# Mutations in a minibinder against an alphaproteobacterial endonuclease domain-containing protein

A tryptophan on a strand marked the binding site of the target, an endonuclease domain-containing protein from Alphaproteobacteria. The site also included a loop bearing histidines and a phenylalanine, and several polar helical residues. All structures and binding outcomes described here were computed, and none was measured experimentally.

Target sequence: MQDEPTKRARELRRDGSRAERICWELLRDRRMGGVKCRRQHAIGPYFADYASVSRKLVIEIDGDHHAFQVEADARRTAAMEREGWRVLRFWANHVVQNRDGVWAEIEQVISNPPHPTSPPRGRGA

Starting binder, 65 residues: MKNVPIESAVDFLKMLLNEPLLKESVKRYIRWLISEYEKDPTPKIQKLIHEFATLVYRYGKKVPQ

This is the structural model for those sequences.
Amino acid sequence: MQDEPTKRARELRRDGSRAERICWELLRDRRMGGVKCRRQHAIGPYFADYASVSRKLVIEIDGDHHAFQVEADARRTAAMEREGWRVLRFWANHVVQNRDGVWAEIEQVISNPPHPTSPPRGRGA
Amino acid sequence: MKNVPIESAVDFLKMLLNEPLLKESVKRYIRWLISEYEKDPTPKIQKLIHEFATLVYRYGKKVPQ
């Protein structure tokens, strides 16, 4: 039995769970600029961790088990981008340690969507 | 990396920003750590830098390019 990888796996899962809770607290109930975000949203063959359909934005939380890019992650991101999604990825401990900064980064992207028209929200919406 | 001077840990993280195989999410975190360190190297930020540099150094030895 591999003791070191097992302890490491438990630590990473604990941090990932905390990051997931924090991220959902930031995004749920239209908290981020009134934008609806969904968990585990399907995009082609993948399920995005979090997605705003109206802003075509995917937010992904990377686990702490690999700091280096693997081909599968690159393929996943490319597939979502090909479907027209913008993809923001955050390291799990970044979310845990810098929730205010993560919130500000997401808010900046959500508040400035790449769309041709931005009608006033209070006018006949 | 846990017993190196903080300046060495920061230099290591700065070097990693040039590594093409490092995940973009990791680079984003490194940029934040360096920015905070340069603004105000509080004990919390220095601890985070040491911890993360140690974590990446351990993983780097397992999956180098």

The binder's second helix lay across target Trp91, and the loop preceding that helix met the target loop around Phe68. Its third helix reached both regions. Each variant was made from, and compared with, the baseline, meaning the best design up to that point.

## Y59Q

Binder Tyr59, in helix 3, hydrogen-bonded to target Arg8 and rested against His65. With glutamine in its place, predicted binding was greatly improved, and the variant became the baseline. Gln59 hydrogen-bonded to the backbone of target His65 and Ala67 and touched Phe68, while binder Leu22 gained a backbone hydrogen bond to target Gln69. The slimmer amide probably suited the loop's exposed backbone better than a ring did.

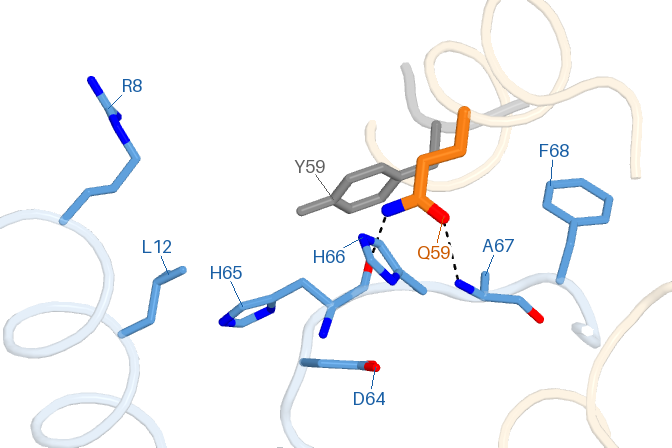
Y59Q, with the old side chain in gray, the new one in orange, and target residues including Arg8, His65, Ala67 and Phe68 in blue. In every panel, a dashed line is a polar contact in that particular model; the discussion ignores those that don't recur across predictions.

## L22D

Leu22, in the binder's loop, lay against target Ala67 and Phe68. Aspartate was strongly disfavored by the calculation. The variant could not be placed reliably on the target, perhaps because a carboxylate is costly to strip of water beside two nonpolar side chains.

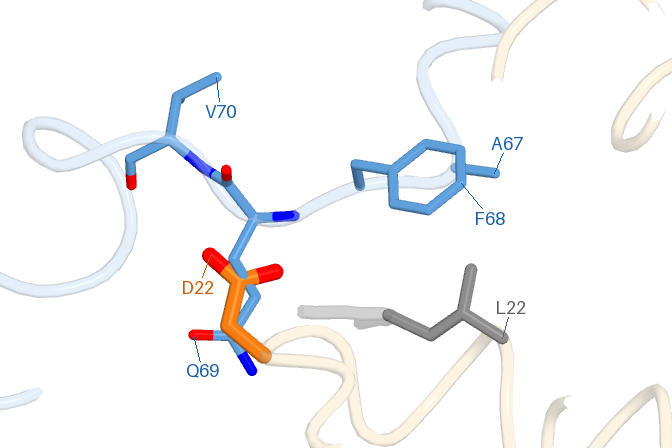
L22D laid onto the baseline pose, near target Ala67, Phe68 and Gln69.

## L16M

Binder Leu16, in helix 1, had no consistent contact with the target. The methionine variant came out ahead in the prediction and was carried forward. Met16 reached target Phe68, plausibly because its longer, unbranched chain could span a gap that leucine could not.

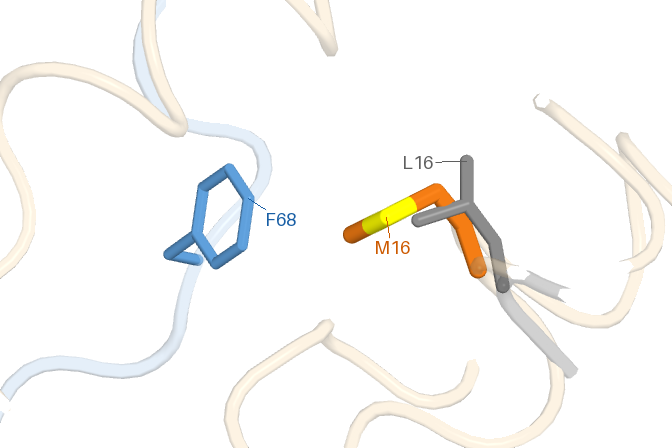
L16M beside target Phe68.

## F52H

Phe52, in the binder's third helix, sat against target Trp91. The modelled interface deteriorated sharply with histidine. His52 still touched Trp91 and hydrogen-bonded to target Asn93, but binder Tyr29 lost its own bond to Asn93. A polar ring was probably a poorer neighbor for the tryptophan and may have competed with the tyrosine.

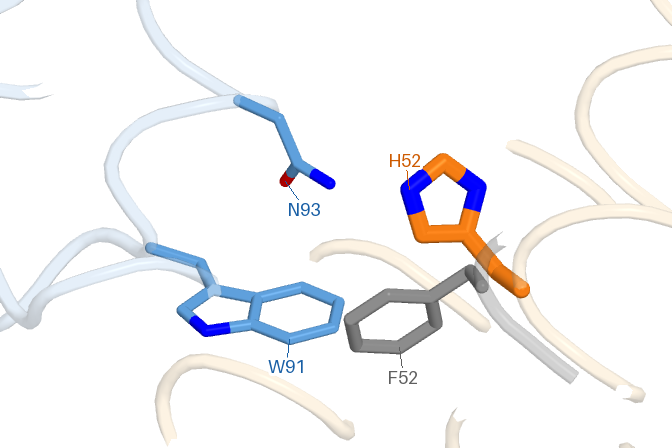
F52H with target Trp91 and Asn93.

## S25F and Q59F

Binder Ser25, in helix 2, hydrogen-bonded to target Asp62, and binder Gln59 to the backbone of target His65 and Ala67. Changing both to phenylalanine greatly reduced predicted binding. Both rings found contacts, but those hydrogen bonds disappeared, and binder Arg28 no longer touched target Phe90 or His94. The lost polar pairing was a likely cost, though neither mutation was tested alone.

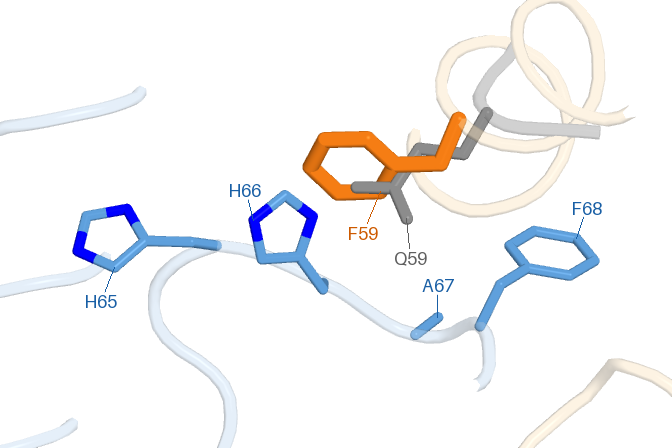
Q59F with target His65, His66, Ala67 and Phe68.

## W32H, Q59I and G60F

Binder Trp32, in helix 2, covered target His94, Gln97 and Asn98. In helix 3, Gln59 held the target loop's backbone and Gly60 grazed target Phe68. The triple variant fell far behind in the prediction and had no dependable binding pose. A smaller ring, a missing amide or crowding at position 60 could each have contributed.

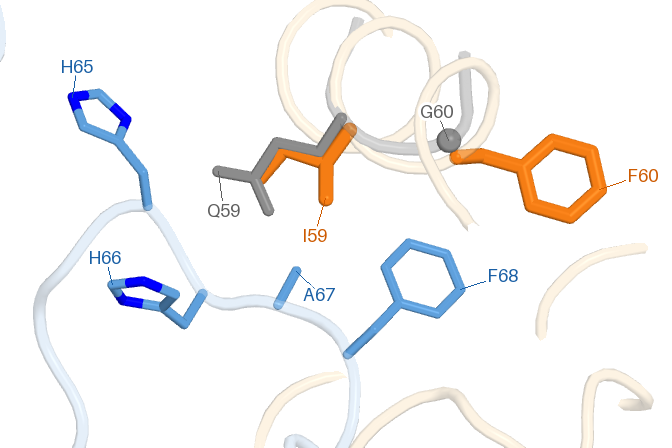
Q59I and G60F beside the target loop from His65 to Phe68.

## E19R and F52N

Glu19, in the binder's loop, only brushed target Phe68, whereas binder Phe52 rested on target Trp91. The calculation strongly disfavored this pair of mutations and left the binder's placement uncertain. Asparagine, like histidine earlier, put a polar group at position 52, but the charge reversal at position 19 may also have mattered.

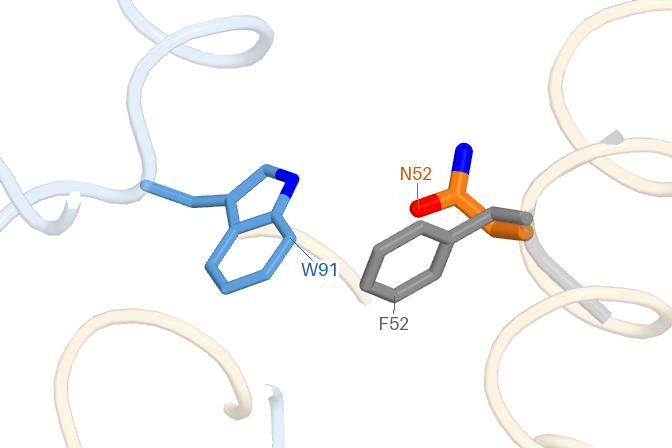
F52N superimposed on the baseline pose, with target Trp91.

## V56W

Binder Val56, in helix 3, touched target Phe68. Predicted binding was much reduced with tryptophan. The new ring contacted target Ala67 and Phe68, but binder Met16 and Gln59 lost Phe68, and binder Val26 lost target Trp91. The bulky indole appeared to displace neighboring contacts.

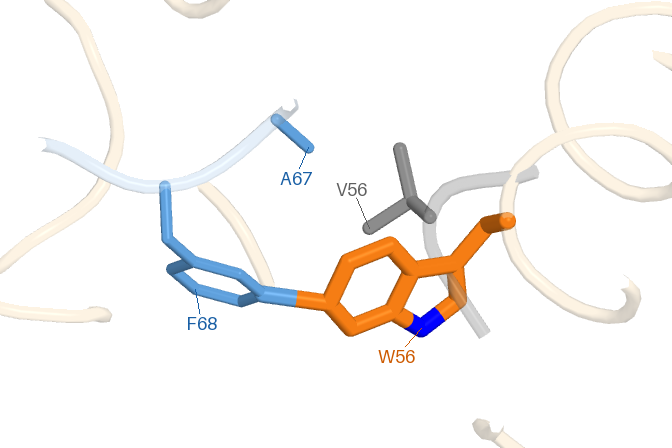
V56W with target Ala67 and Phe68.

## L21K and F52M

Leu21, in the binder's loop, formed a backbone-to-backbone hydrogen bond with target Gln69, and binder Phe52 contacted target Trp91. The modelled interface improved, and both mutations entered the baseline. Lys21 and Met52 kept their predecessors' contacts, while binder Ser25 and Tyr29 gained packing against target Trp91 and Asn93, respectively. Helix 2 may have settled more closely, but the contacts did not reveal which mutation helped.

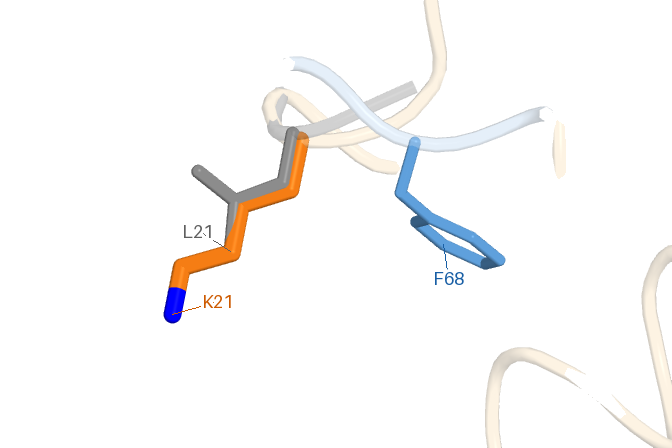
L21K near target Phe68.

## R28K

Binder Arg28, in helix 2, formed a salt bridge with target Glu105, hydrogen-bonded to the Arg89 backbone and lay against Phe90 and His94. Lysine came out far behind in the prediction, with no reliable pose. Since the charge was conserved, arginine's reach and broad, flat hydrogen-bonding group probably mattered.

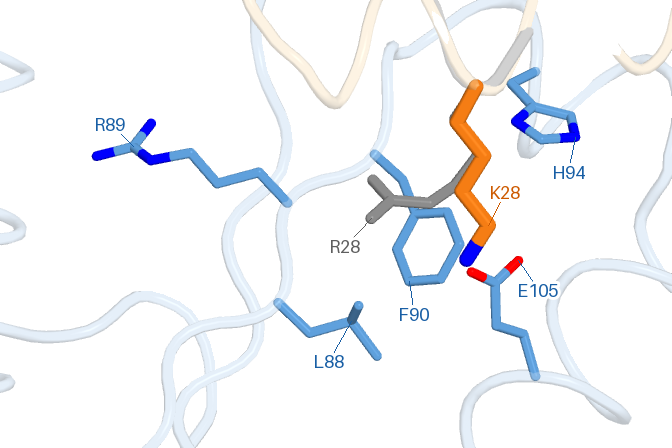
R28K laid onto the baseline pose, among target Arg89, Phe90, His94 and Glu105.

## S25Y and R28K

Here the same replacement of Arg28, the partner of target Glu105, accompanied a mutation of binder Ser25, which bonded to target Asp62 and touched Arg89, Phe90 and Trp91. Predicted binding was reduced, though less severely than with R28K alone. Tyr25 kept the serine's contacts, and Lys28 kept the salt bridge and backbone bond but missed Phe90. Binder Glu51 also came close to the like-charged target Glu11. Tyrosine seemed to compensate partly for the lysine, for reasons the contacts left unclear.

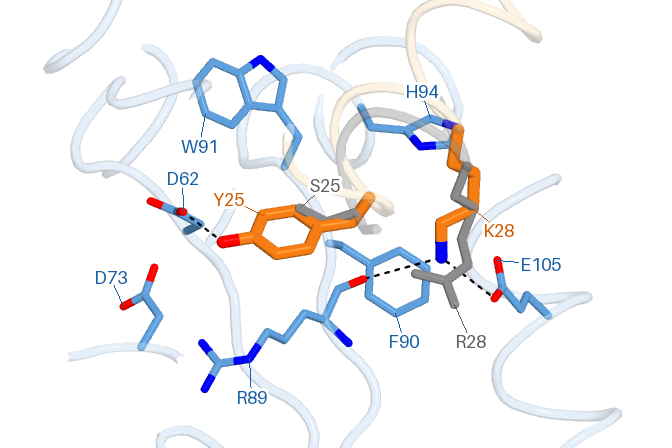
S25Y and R28K with target residues including Asp62, Arg89, Phe90 and Glu105.

## W32N and Q59I

In this baseline, binder Trp32 lay against target Gln97 and hydrogen-bonded to Asn98, while binder Gln59 still bonded to the target loop. The double variant was heavily disfavored by the calculation, and no trustworthy pose emerged. Asparagine offers little packing surface and isoleucine's side chain cannot hydrogen-bond, so either could have been responsible.

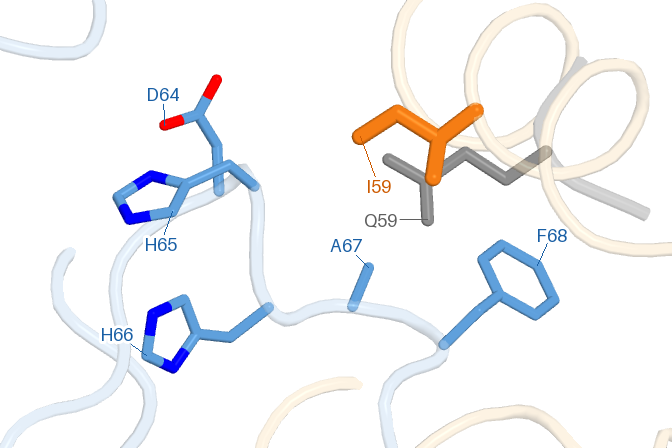
Q59I beside target residues Asp64 to Phe68.

## Y29F

Binder Tyr29, in helix 2, nestled against target Trp91, Asn93 and His94 and hydrogen-bonded to Asn93. Phenylalanine caused a large drop in predicted binding. The complex could no longer be modelled with confidence. Because only the hydroxyl was removed, its bond to Asn93 was probably an important anchor.

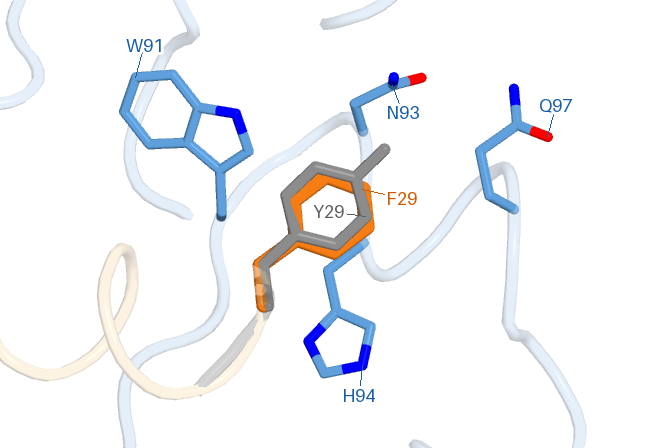
Y29F superimposed on the baseline pose, with target Trp91, Asn93, His94 and Gln97.

## L55Y

Leu55, in the binder's third helix, bordered target Trp91. The tyrosine variant ended far behind in the prediction and lacked a well-defined pose. Its longer, rigid side chain may not have fitted between Trp91 and the target loop.

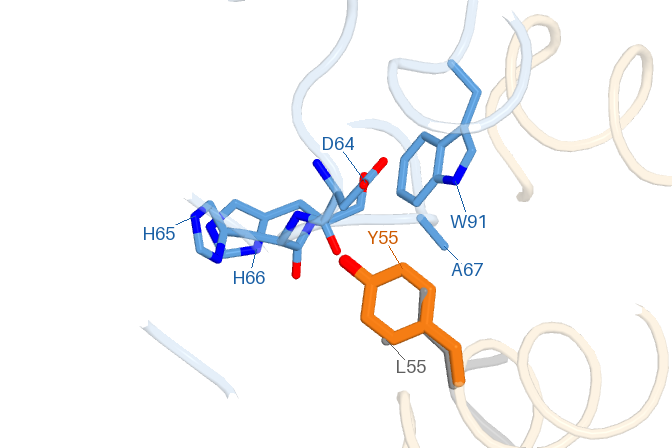
L55Y laid onto the baseline pose, near target Trp91 and residues Asp64 to Ala67.

## M52F, G60A and P64F

Along the binder's third helix, Met52 touched target Trp91, Gly60 scarcely reached target Phe68, and Pro64 made no lasting contact. This combination was favored by the calculation and became the baseline. The restored Phe52 stayed on Trp91, and both Ala60 and Phe64 packed against Phe68. Fuller nonpolar cover of that ring was a plausible explanation, although this variant alone could not apportion the gain.

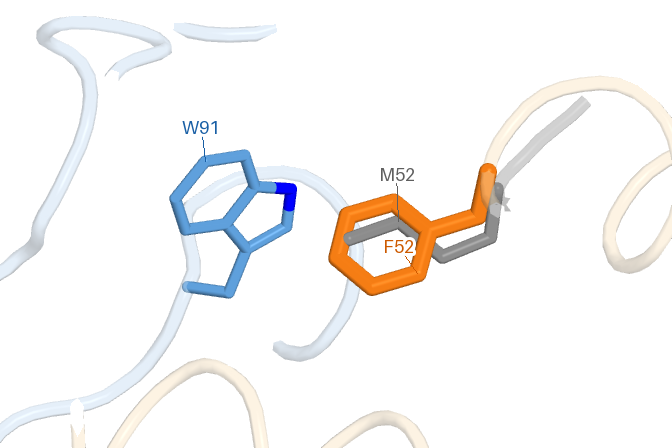
M52F beside target Trp91.

## L48Q, L55W and Q59M

In the same helix, Leu48 contacted target Gln97, Leu55 contacted target Trp91, and Gln59 bonded to the target loop's backbone. With all three replaced, the modelled interface deteriorated greatly. Gln48 hydrogen-bonded to Gln97, and Trp55 spread from Trp91 onto the target loop. However, Met59 made no hydrogen bonds, and binder Pro20 and Leu22 lost their backbone bonds to target Gln69. These losses probably outweighed the additions, but no single mutation could be blamed.

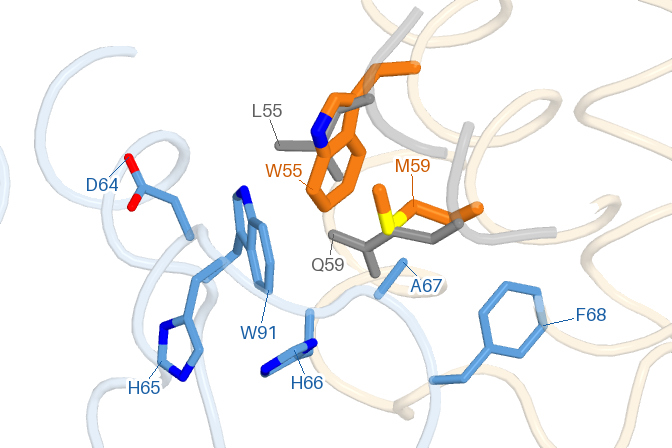
L55W and Q59M with target Trp91 and residues Asp64 to Phe68.

## F52M

Binder Phe52, against target Trp91, was now changed to methionine on its own. Predicted binding was essentially unchanged, and the baseline retained phenylalanine. Met52 also packed against Trp91, suggesting that either nonpolar side chain sufficed. By inference, the earlier gains involving position 52 owed more to the accompanying mutations: L21K in one case, and G60A, P64F or both in the other.

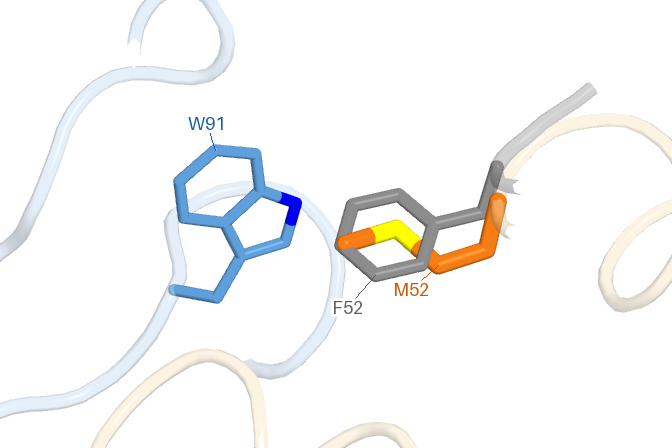
F52M with target Trp91.

## The resulting design

The best design overall carried L16M, L21K, Y59Q, G60A and P64F. It came out far ahead of the start in the prediction, with a confidently modelled interface.

Final binder: MKNVPIESAVDFLKMMLNEPKLKESVKRYIRWLISEYEKDPTPKIQKLIHEFATLVYRQAKKVFQ

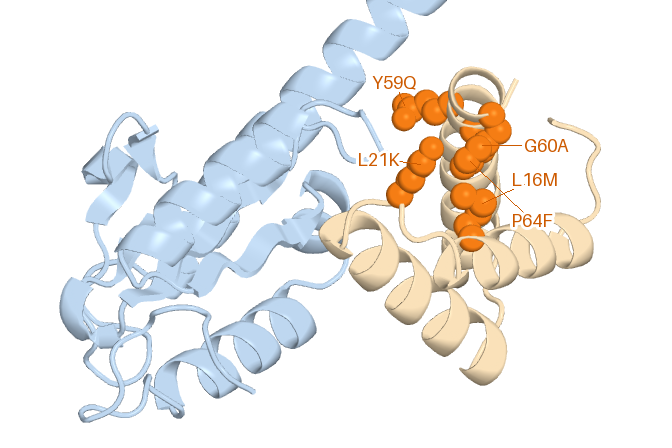
The whole final complex, with the target in pale blue, the binder in pale orange, and side chains that differ from the start as orange spheres.

## What the target wants from a binder

Around target Phe68, the predictions favored nonpolar cover from binder Met16, Leu22, Val56, Ala60, Val63 and Phe64. The same target loop also called for hydrogen-bonding partners: glutamine at binder position 59 for the backbone of His65 and Ala67, and the backbone of binder residues 20 to 23 for Ala67 and Gln69. Binder Lys23, which was never varied, added salt bridges to target Asp64 and Asp73.

Around target Trp91, the favored binder residues were phenylalanine or methionine at 52, leucine at 55, and tyrosine at 29, whose hydroxyl reached target Asn93. Arginine was preferred at 28, linking target Glu105 and the Arg89 backbone. Binder Ser25 and Trp32 completed this face, although they were mutated only in combination with other positions.

The predictions argued against an acidic residue at binder position 22, polar residues at 52, large aromatic rings at 55 or 56, and even the conservative mutations R28K and Y29F. Added packing tended to be favored where it left the existing hydrogen bonds in place and did not crowd its neighbors.